# Substitutions in a nanobody against an MmcQ/YjbR family protein

The target was an MmcQ/YjbR family DNA-binding protein from an unclassified Salinibacterium.

Target sequence: MLAPALETVLDDLPGAQPSYPFGPGTRVYKVGGRIFALCSDRGTSISLKCDPIESEGLRRAFPGITPGYHLNKQHWITVALDGNVPEDLVLELTASSYRLVFNALTRAQRAWVLANPHD

Starting nanobody, numbered sequentially along the chain: EVQLVESGGGLVQTGDSLRLSCAASGSTSGIRSMAWFRQAPGKQRELVARVTLAGLELYADFAKVRFTISRDTAKQTVYLQMSSLRPEDTAVYYCAVRISSSWYWGQGTQVTVSS

Structure prediction before any mutation:
Amino acid sequence: MLAPALETVLDDLPGAQPSYPFGPGTRVYKVGGRIFALCSDRGTSISLKCDPIESEGLRRAFPGITPGYHLNKQHWITVALDGNVPEDLVLELTASSYRLVFNALTRAQRAWVLANPHD
Amino acid sequence: EVQLVESGGGLVQTGDSLRLSCAASGSTSGIRSMAWFRQAPGKQRELVARVTLAGLELYADFAKVRFTISRDTAKQTVYLQMSSLRPEDTAVYYCAVRISSSWYWGQGTQVTVSS
């Protein structure tokens, strides 16, 4: 179960769609069909897209941030949700992951995502 | 119950800049995203820019270069700085806030850009 603040941020991201393509143990968030966050179902970790240079700095600063598990290790990090990484930083990294993935969508996909106020 | 008051609209010339403001009052503690939409005559309402609860700024492609959204969380106020205005930017601009999964709308402010 994710912390309420993190769930609220994820629910406020335009077009963010949770699903379980790998079964009930991992919740996957996509925008425009592309993954931007993977959460352990127990809420113990979140894997996020991250710039490789920023990732290196974060991993040196926080033992709770490691290279992305099951993902391109140069562009993904896994963040432990045990309180050792500040919650504000977790929220910022989540939003940054969304921005990276959203910006890589096609123009039509971005327009579609933003045109759906439901999300 | 939330109330939104837009201001800053008006008649300007091509190339001018204009700053829109929208103050939210009333039951504001649940506000997540704040946004600007616009609607030109005979067209559907479209998103201009959105700032999410986490502070992420997202822009429609037409607005990316020329418009900047910003938010003052303490005042629960959202701004839209518009630069290099063109006649096709003529529209009613609506402030909107997202509470839970629902959008709440202001009455709009007219922006008219003359040749």

Every effect reported here rests on a computed assessment of a predicted interface, so neither structures nor outcomes were measured.

## Trial 1: W103K

Replacing W103 in the binder's CDR3 with lysine had a strongly negative predicted effect. The tryptophan had rested against target P117 and hydrogen-bonded to its backbone. The variant could not be placed reliably, but a flexible, charged chain is plausibly a poor substitute for a flat ring against proline.

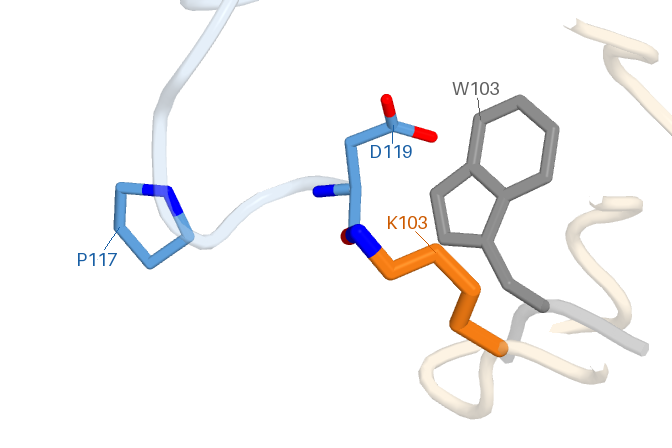
W103K near target P117 and D119, with the old side chain in gray, the new one in orange and target residues in blue. Only one of the repeated predictions is pictured each time, with dashes for its possible hydrogen bonds; the discussion ignores those that don't recur across predictions.

## Trial 2: E57W

Predicted affinity was far lower with E57W in CDR2. The glutamate had only grazed target R99, and no dependable structure emerged for the tryptophan. So light a contact does not explain the loss, though added bulk or the removal of a negative charge near arginine may have mattered.

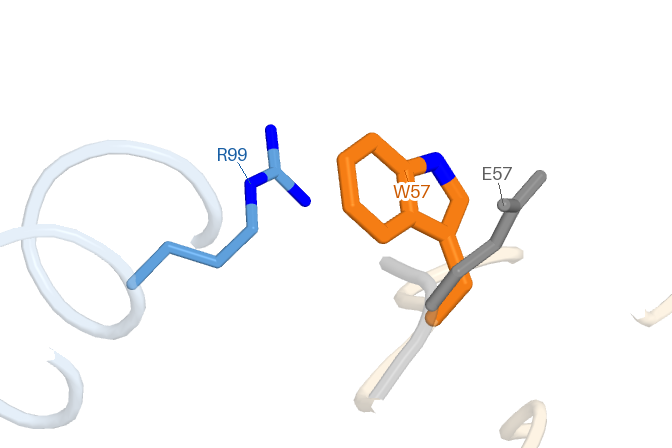
E57W beside target R99.

## Trial 3: L58Q

The CDR2 substitution L58Q was predicted to destabilize the complex severely. Leucine had nestled among target P14, Y98, F102 and L114. The variant's binding mode was uncertain, but a polar amide probably suited this hydrophobic patch poorly.

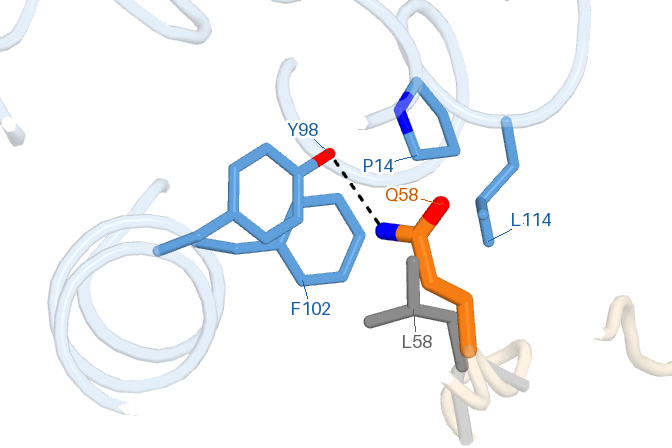
L58Q with target P14, Y98, F102 and L114.

## Trial 4: S101R

In CDR3, S101R was expected to enhance affinity. Serine had made only marginal contact with target H118, whereas arginine formed a salt bridge with target D11. Its length and positive charge apparently brought this acidic side chain within reach, and the variant became the parent sequence.

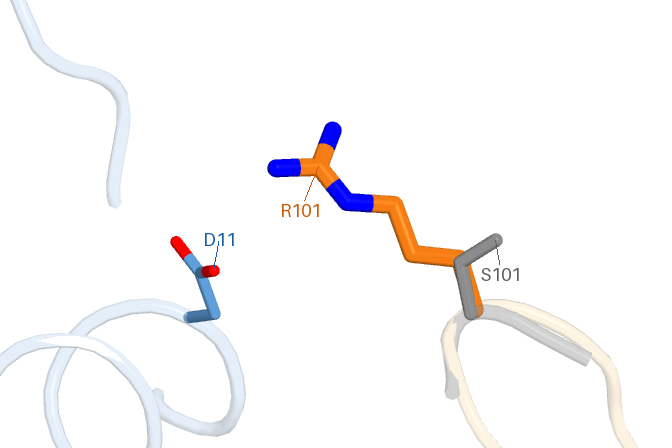
S101R beside target D11.

## Trial 5: R50Y

Tyrosine in place of CDR2 residue R50 lowered predicted affinity sharply. Arginine had held target D12 through both a salt bridge and a hydrogen bond to its backbone, while lying against target P14. The variant had no trustworthy placement, and a neutral ring could not have supplied the same charge pairing.

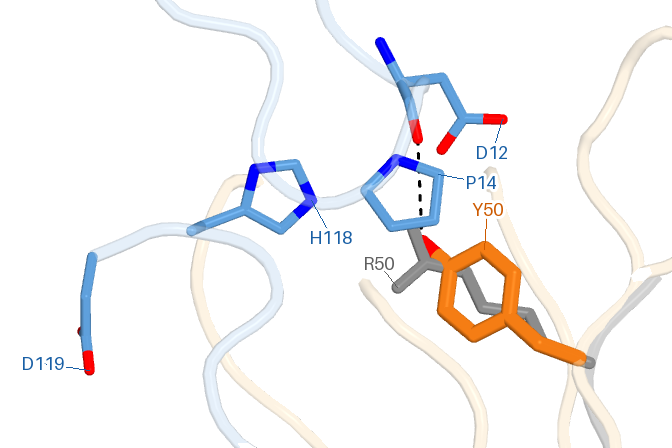
R50Y with target D12, P14, H118 and D119.

## Trial 6: R32G

The predicted effect of R32G in CDR1 was positive. Arginine had leaned on target T8 and D12 without forming a salt bridge, and glycine merely brushed D12. The contacts alone do not explain the gain, although a bulky side chain may have been awkward here. G32 joined R101 in the parent sequence.

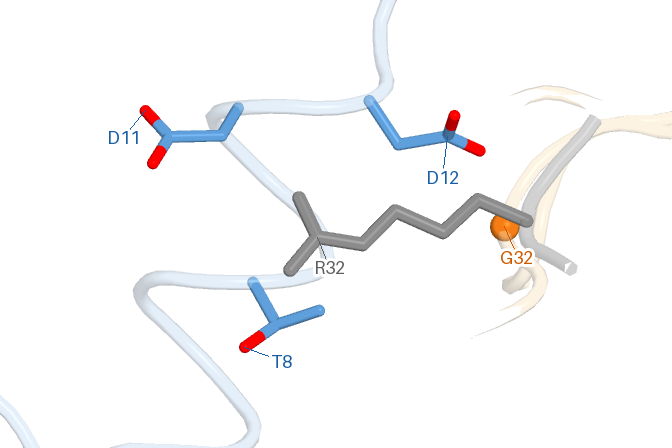
R32G near target T8, D11 and D12.

## Trial 7: L58N

L58N was expected to reduce affinity greatly. Asparagine kept contact with target L114 but lost P14, Y98 and F102, and binder L47, L53 and A54 also gave up packing contacts. New hydrogen bonds from binder R101 to the target backbone at D11 and A16 apparently could not make up for the uncovered hydrophobic patch.

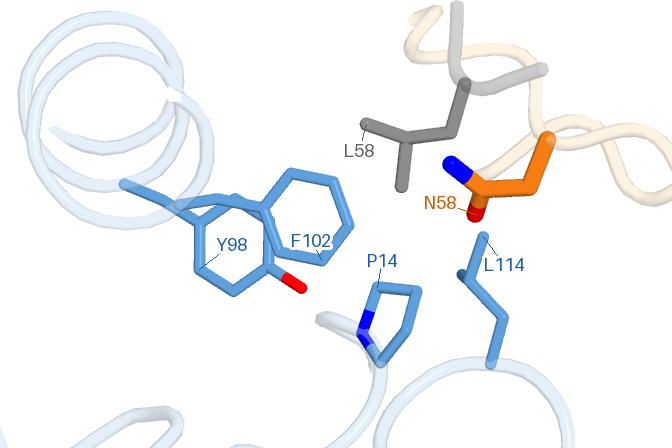
L58N with target P14, Y98, F102 and L114.

## Trial 8: R101Y

Predicted affinity was lower when the binder's R101 became tyrosine. The new residue still lay against target D11, but a hydrogen bond replaced the salt bridge. This suggested that the charge contributed something beyond contact alone.

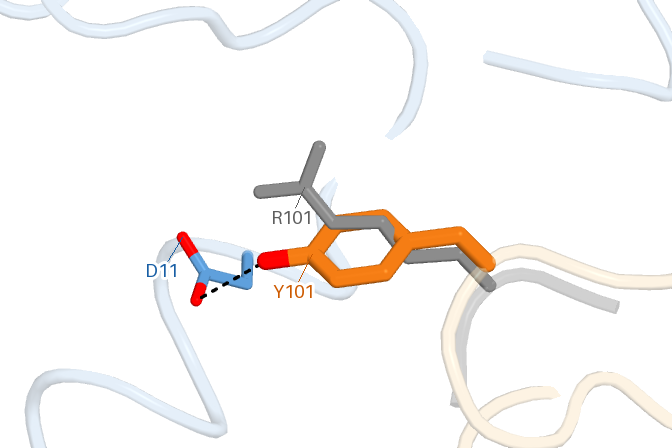
R101Y beside target D11.

## Trial 9: L53E

For L53E in CDR2, the predicted effect was strongly negative. The hydrogen bond from this residue's backbone to target D12 survived, but leucine's packing against target T8 and D12 disappeared. Glutamate also brought a negative charge near an acidic stretch, which probably added repulsion.

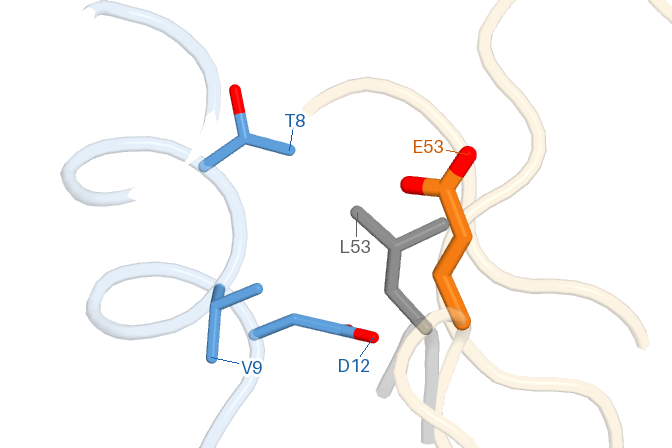
L53E with target T8, V9 and D12.

## Trial 10: R50T

R50T was predicted to destabilize the complex. The short threonine lost both bonds to target D12 and only skimmed P14. Binder R98 also lost its bonds to target D11 and D12, suggesting that R50 helped position a wider polar network.

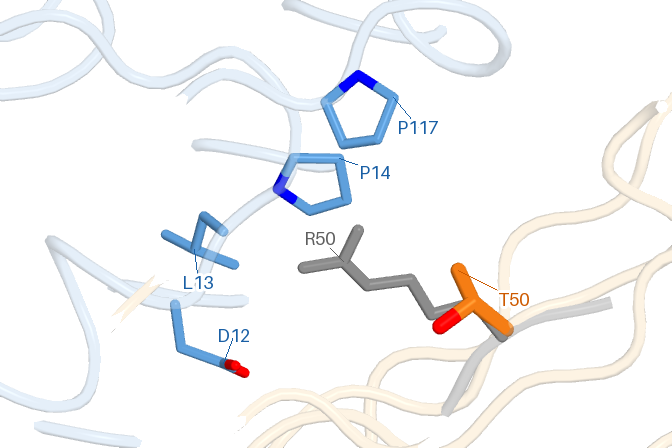
R50T with target D12, L13, P14 and P117.

## Trial 11: T52W

Enlarging CDR2 residue T52 to tryptophan gave lower predicted affinity. Threonine had lightly met target D12, L13 and P14; tryptophan pressed against all three and P117, and hydrogen-bonded to the D12 backbone. However, the binder shifted, and its R50 lost that same backbone partner and its contact with P14. The large ring seems to have gained contacts at its neighbor's expense.

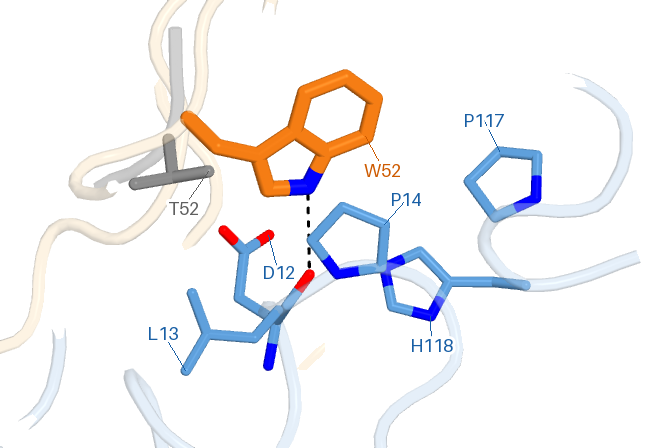
T52W with target D12, L13, P14, P117 and H118.

## Trial 12: T52S

Shrinking the same residue with T52S was expected to reduce affinity markedly. Serine retained only a faint contact with target D12, while neighboring binder L53 lost its backbone hydrogen bond to D12 and its packing against target T8 and D12. Together with T52W, this suggested that threonine's size and branching helped seat the loop.

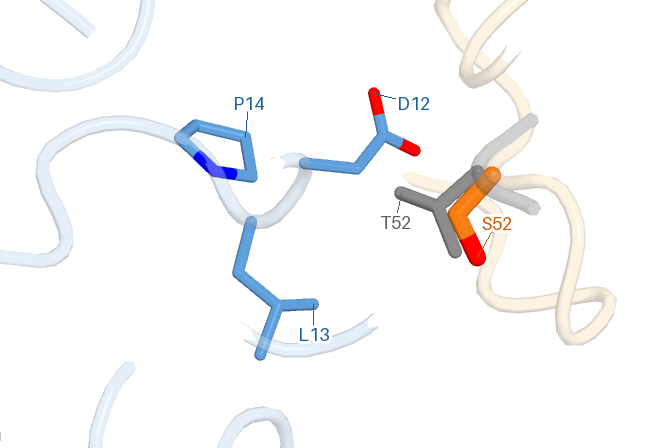
T52S near target D12, L13 and P14.

## Trial 13: L56G

L56G in CDR2 had a large negative predicted effect. Leucine had lain against Y98 and R99 on a target helix, and the glycine variant could not be positioned with confidence. Removing the side chain presumably sacrificed that packing and may have loosened the loop.

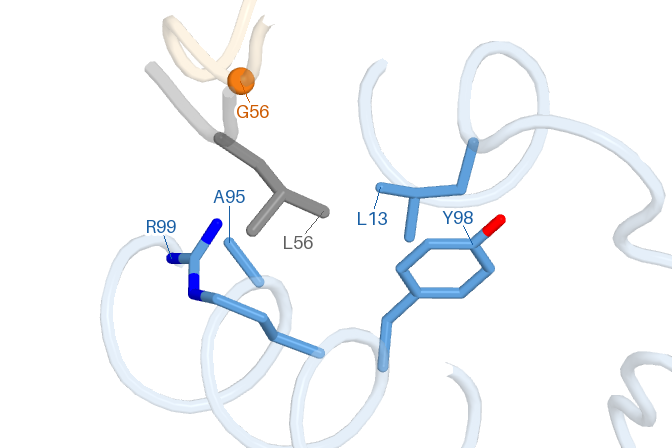
L56G with target L13, A95, Y98 and R99.

## Trial 14: G32S

Predicted affinity was essentially unchanged by G32S. Serine added closer contact and a hydrogen bond with target D12, perhaps only repaying the cost of stripping water from the polar groups. Either small residue appeared acceptable, and the parent sequence kept glycine.

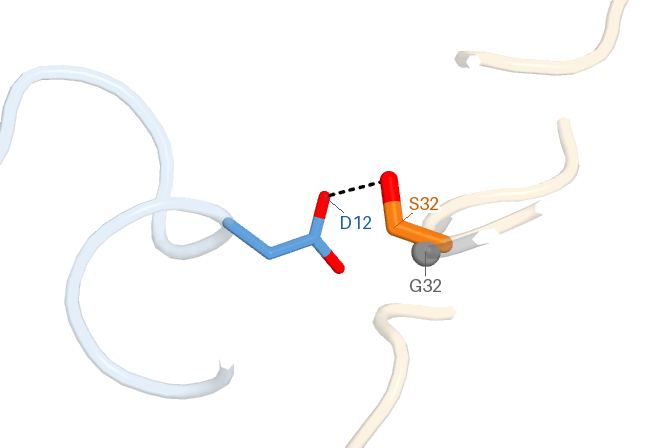
G32S beside target D12.

## Trial 15: L58F

L58F was predicted to stabilize the complex. Phenylalanine preserved the contacts with target P14, Y98, F102 and L114 and also reached R99. Nearby, binder T52 settled against target P14 and binder L56 exchanged target R99 for A95, while binder A54 and D61 lost some packing. The aromatic ring probably filled the hydrophobic patch more fully, and F58 entered the parent sequence.

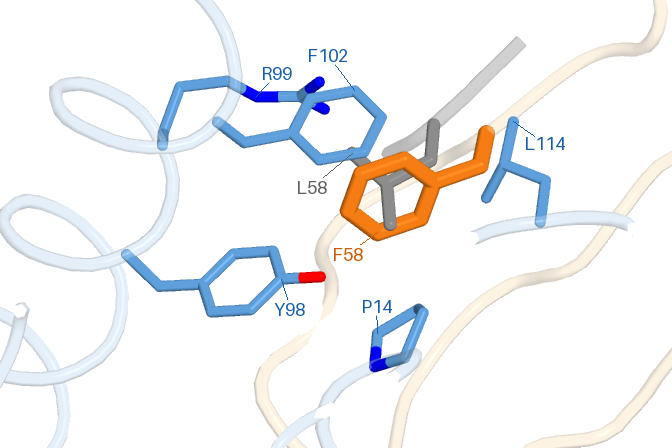
L58F with target P14, Y98, R99, F102 and L114.

## Trial 16: F58T

With F58T, predicted affinity fell steeply. No reliable arrangement was found to compare with phenylalanine's broad coverage of the patch around target Y98 and F102. Like glutamine and asparagine, threonine likely offered too little nonpolar surface.

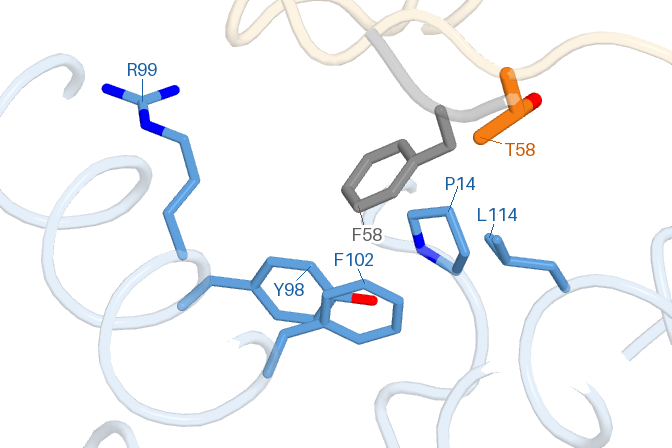
F58T with target P14, Y98, R99, F102 and L114.

## Trial 17: A54M

The predicted effect of A54M in CDR2 was about neutral. Alanine had scarcely reached target V9 and A95, whereas methionine contacted both, along with L91 and E92. Binder L53 meanwhile lost its hold on target T8 and V9, so gains and losses may have canceled. The parent sequence retained alanine.

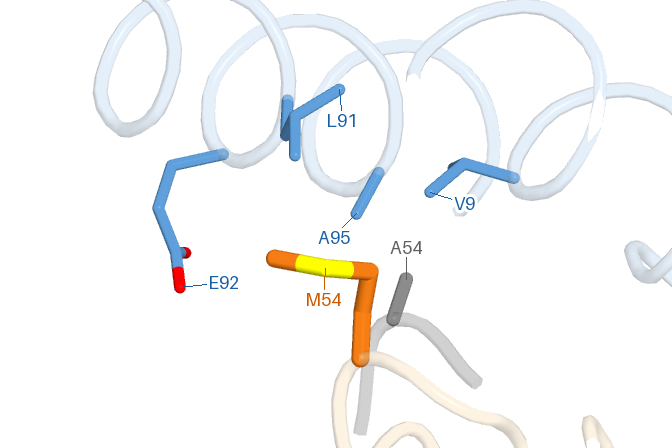
A54M with target V9, L91, E92 and A95.

## Trial 18: R101M

R101M was expected to reduce affinity. Methionine, long but uncharged, lost the salt bridge and made only glancing contact with target D11. As with tyrosine, the result pointed to the value of a positive charge here.

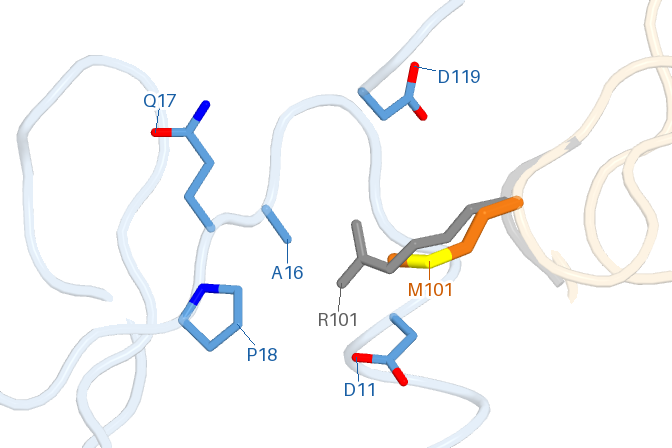
R101M with target D11, A16, Q17, P18 and D119.

## Trial 19: L56T

Predicted affinity was much lower with L56T. Leucine had sat against target A95 and Y98, but threonine hardly reached A95 and R99. Binder T52 and L53 lost packing too. Taken with L56G, this implied that a longer hydrophobic side chain helped hold CDR2 against the target.

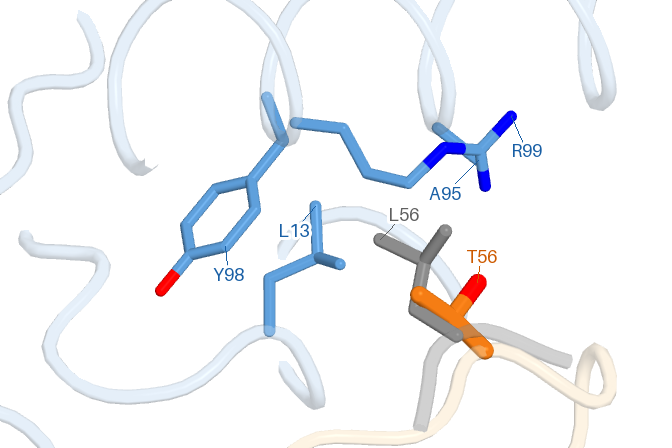
L56T with target L13, A95, Y98 and R99.

## The resulting design: R32G/L58F/S101R

The best design carried R32G/L58F/S101R. Its modelled interface was confident, and its predicted affinity was far higher than that of the starting nanobody.

Final sequence: EVQLVESGGGLVQTGDSLRLSCAASGSTSGIGSMAWFRQAPGKQRELVARVTLAGLEFYADFAKVRFTISRDTAKQTVYLQMSSLRPEDTAVYYCAVRISRSWYWGQGTQVTVSS

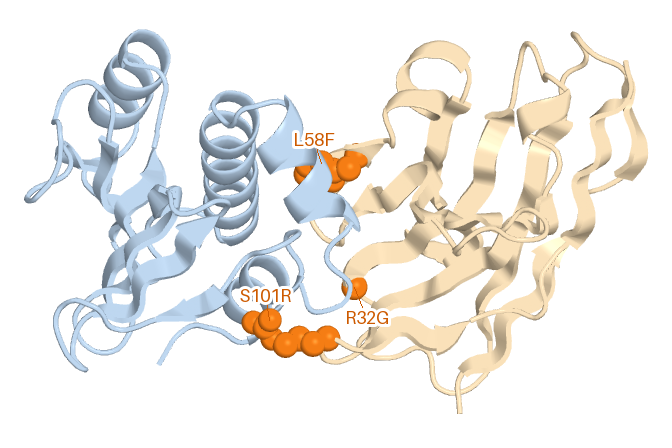
The whole final complex, with the target in pale blue, the binder in pale orange and the R32G/L58F/S101R positions as orange spheres.

## What this target wants from a binder

The predictions favor positive charge facing the target's acidic residues. In the final model, binder R50 and R98 formed salt bridges with target D12 and D119, and binder R101 paired with target D11. Binder S33 and the backbone of L53 added hydrogen bonds to target D12. Every neutral replacement tried at 50 or 101 lowered predicted affinity; positions 33 and 98 were not varied.

They also favor substantial hydrophobic side chains in CDR2: phenylalanine at 58 for the patch around target P14, Y98, F102 and L114, leucine at 56 against target A95 and Y98, and leucine at 53 against target T8 and V9. Elsewhere on the binder, they favor glycine or serine at 32 and keeping T52, E57 and W103, while position 54 accepts alanine or methionine.

The predictions argue against small or polar residues at binder positions 56 and 58, an acidic residue at 53, and changing the size of 52. Extra contacts alone are a poor guide, especially when they displace those that neighboring residues already make.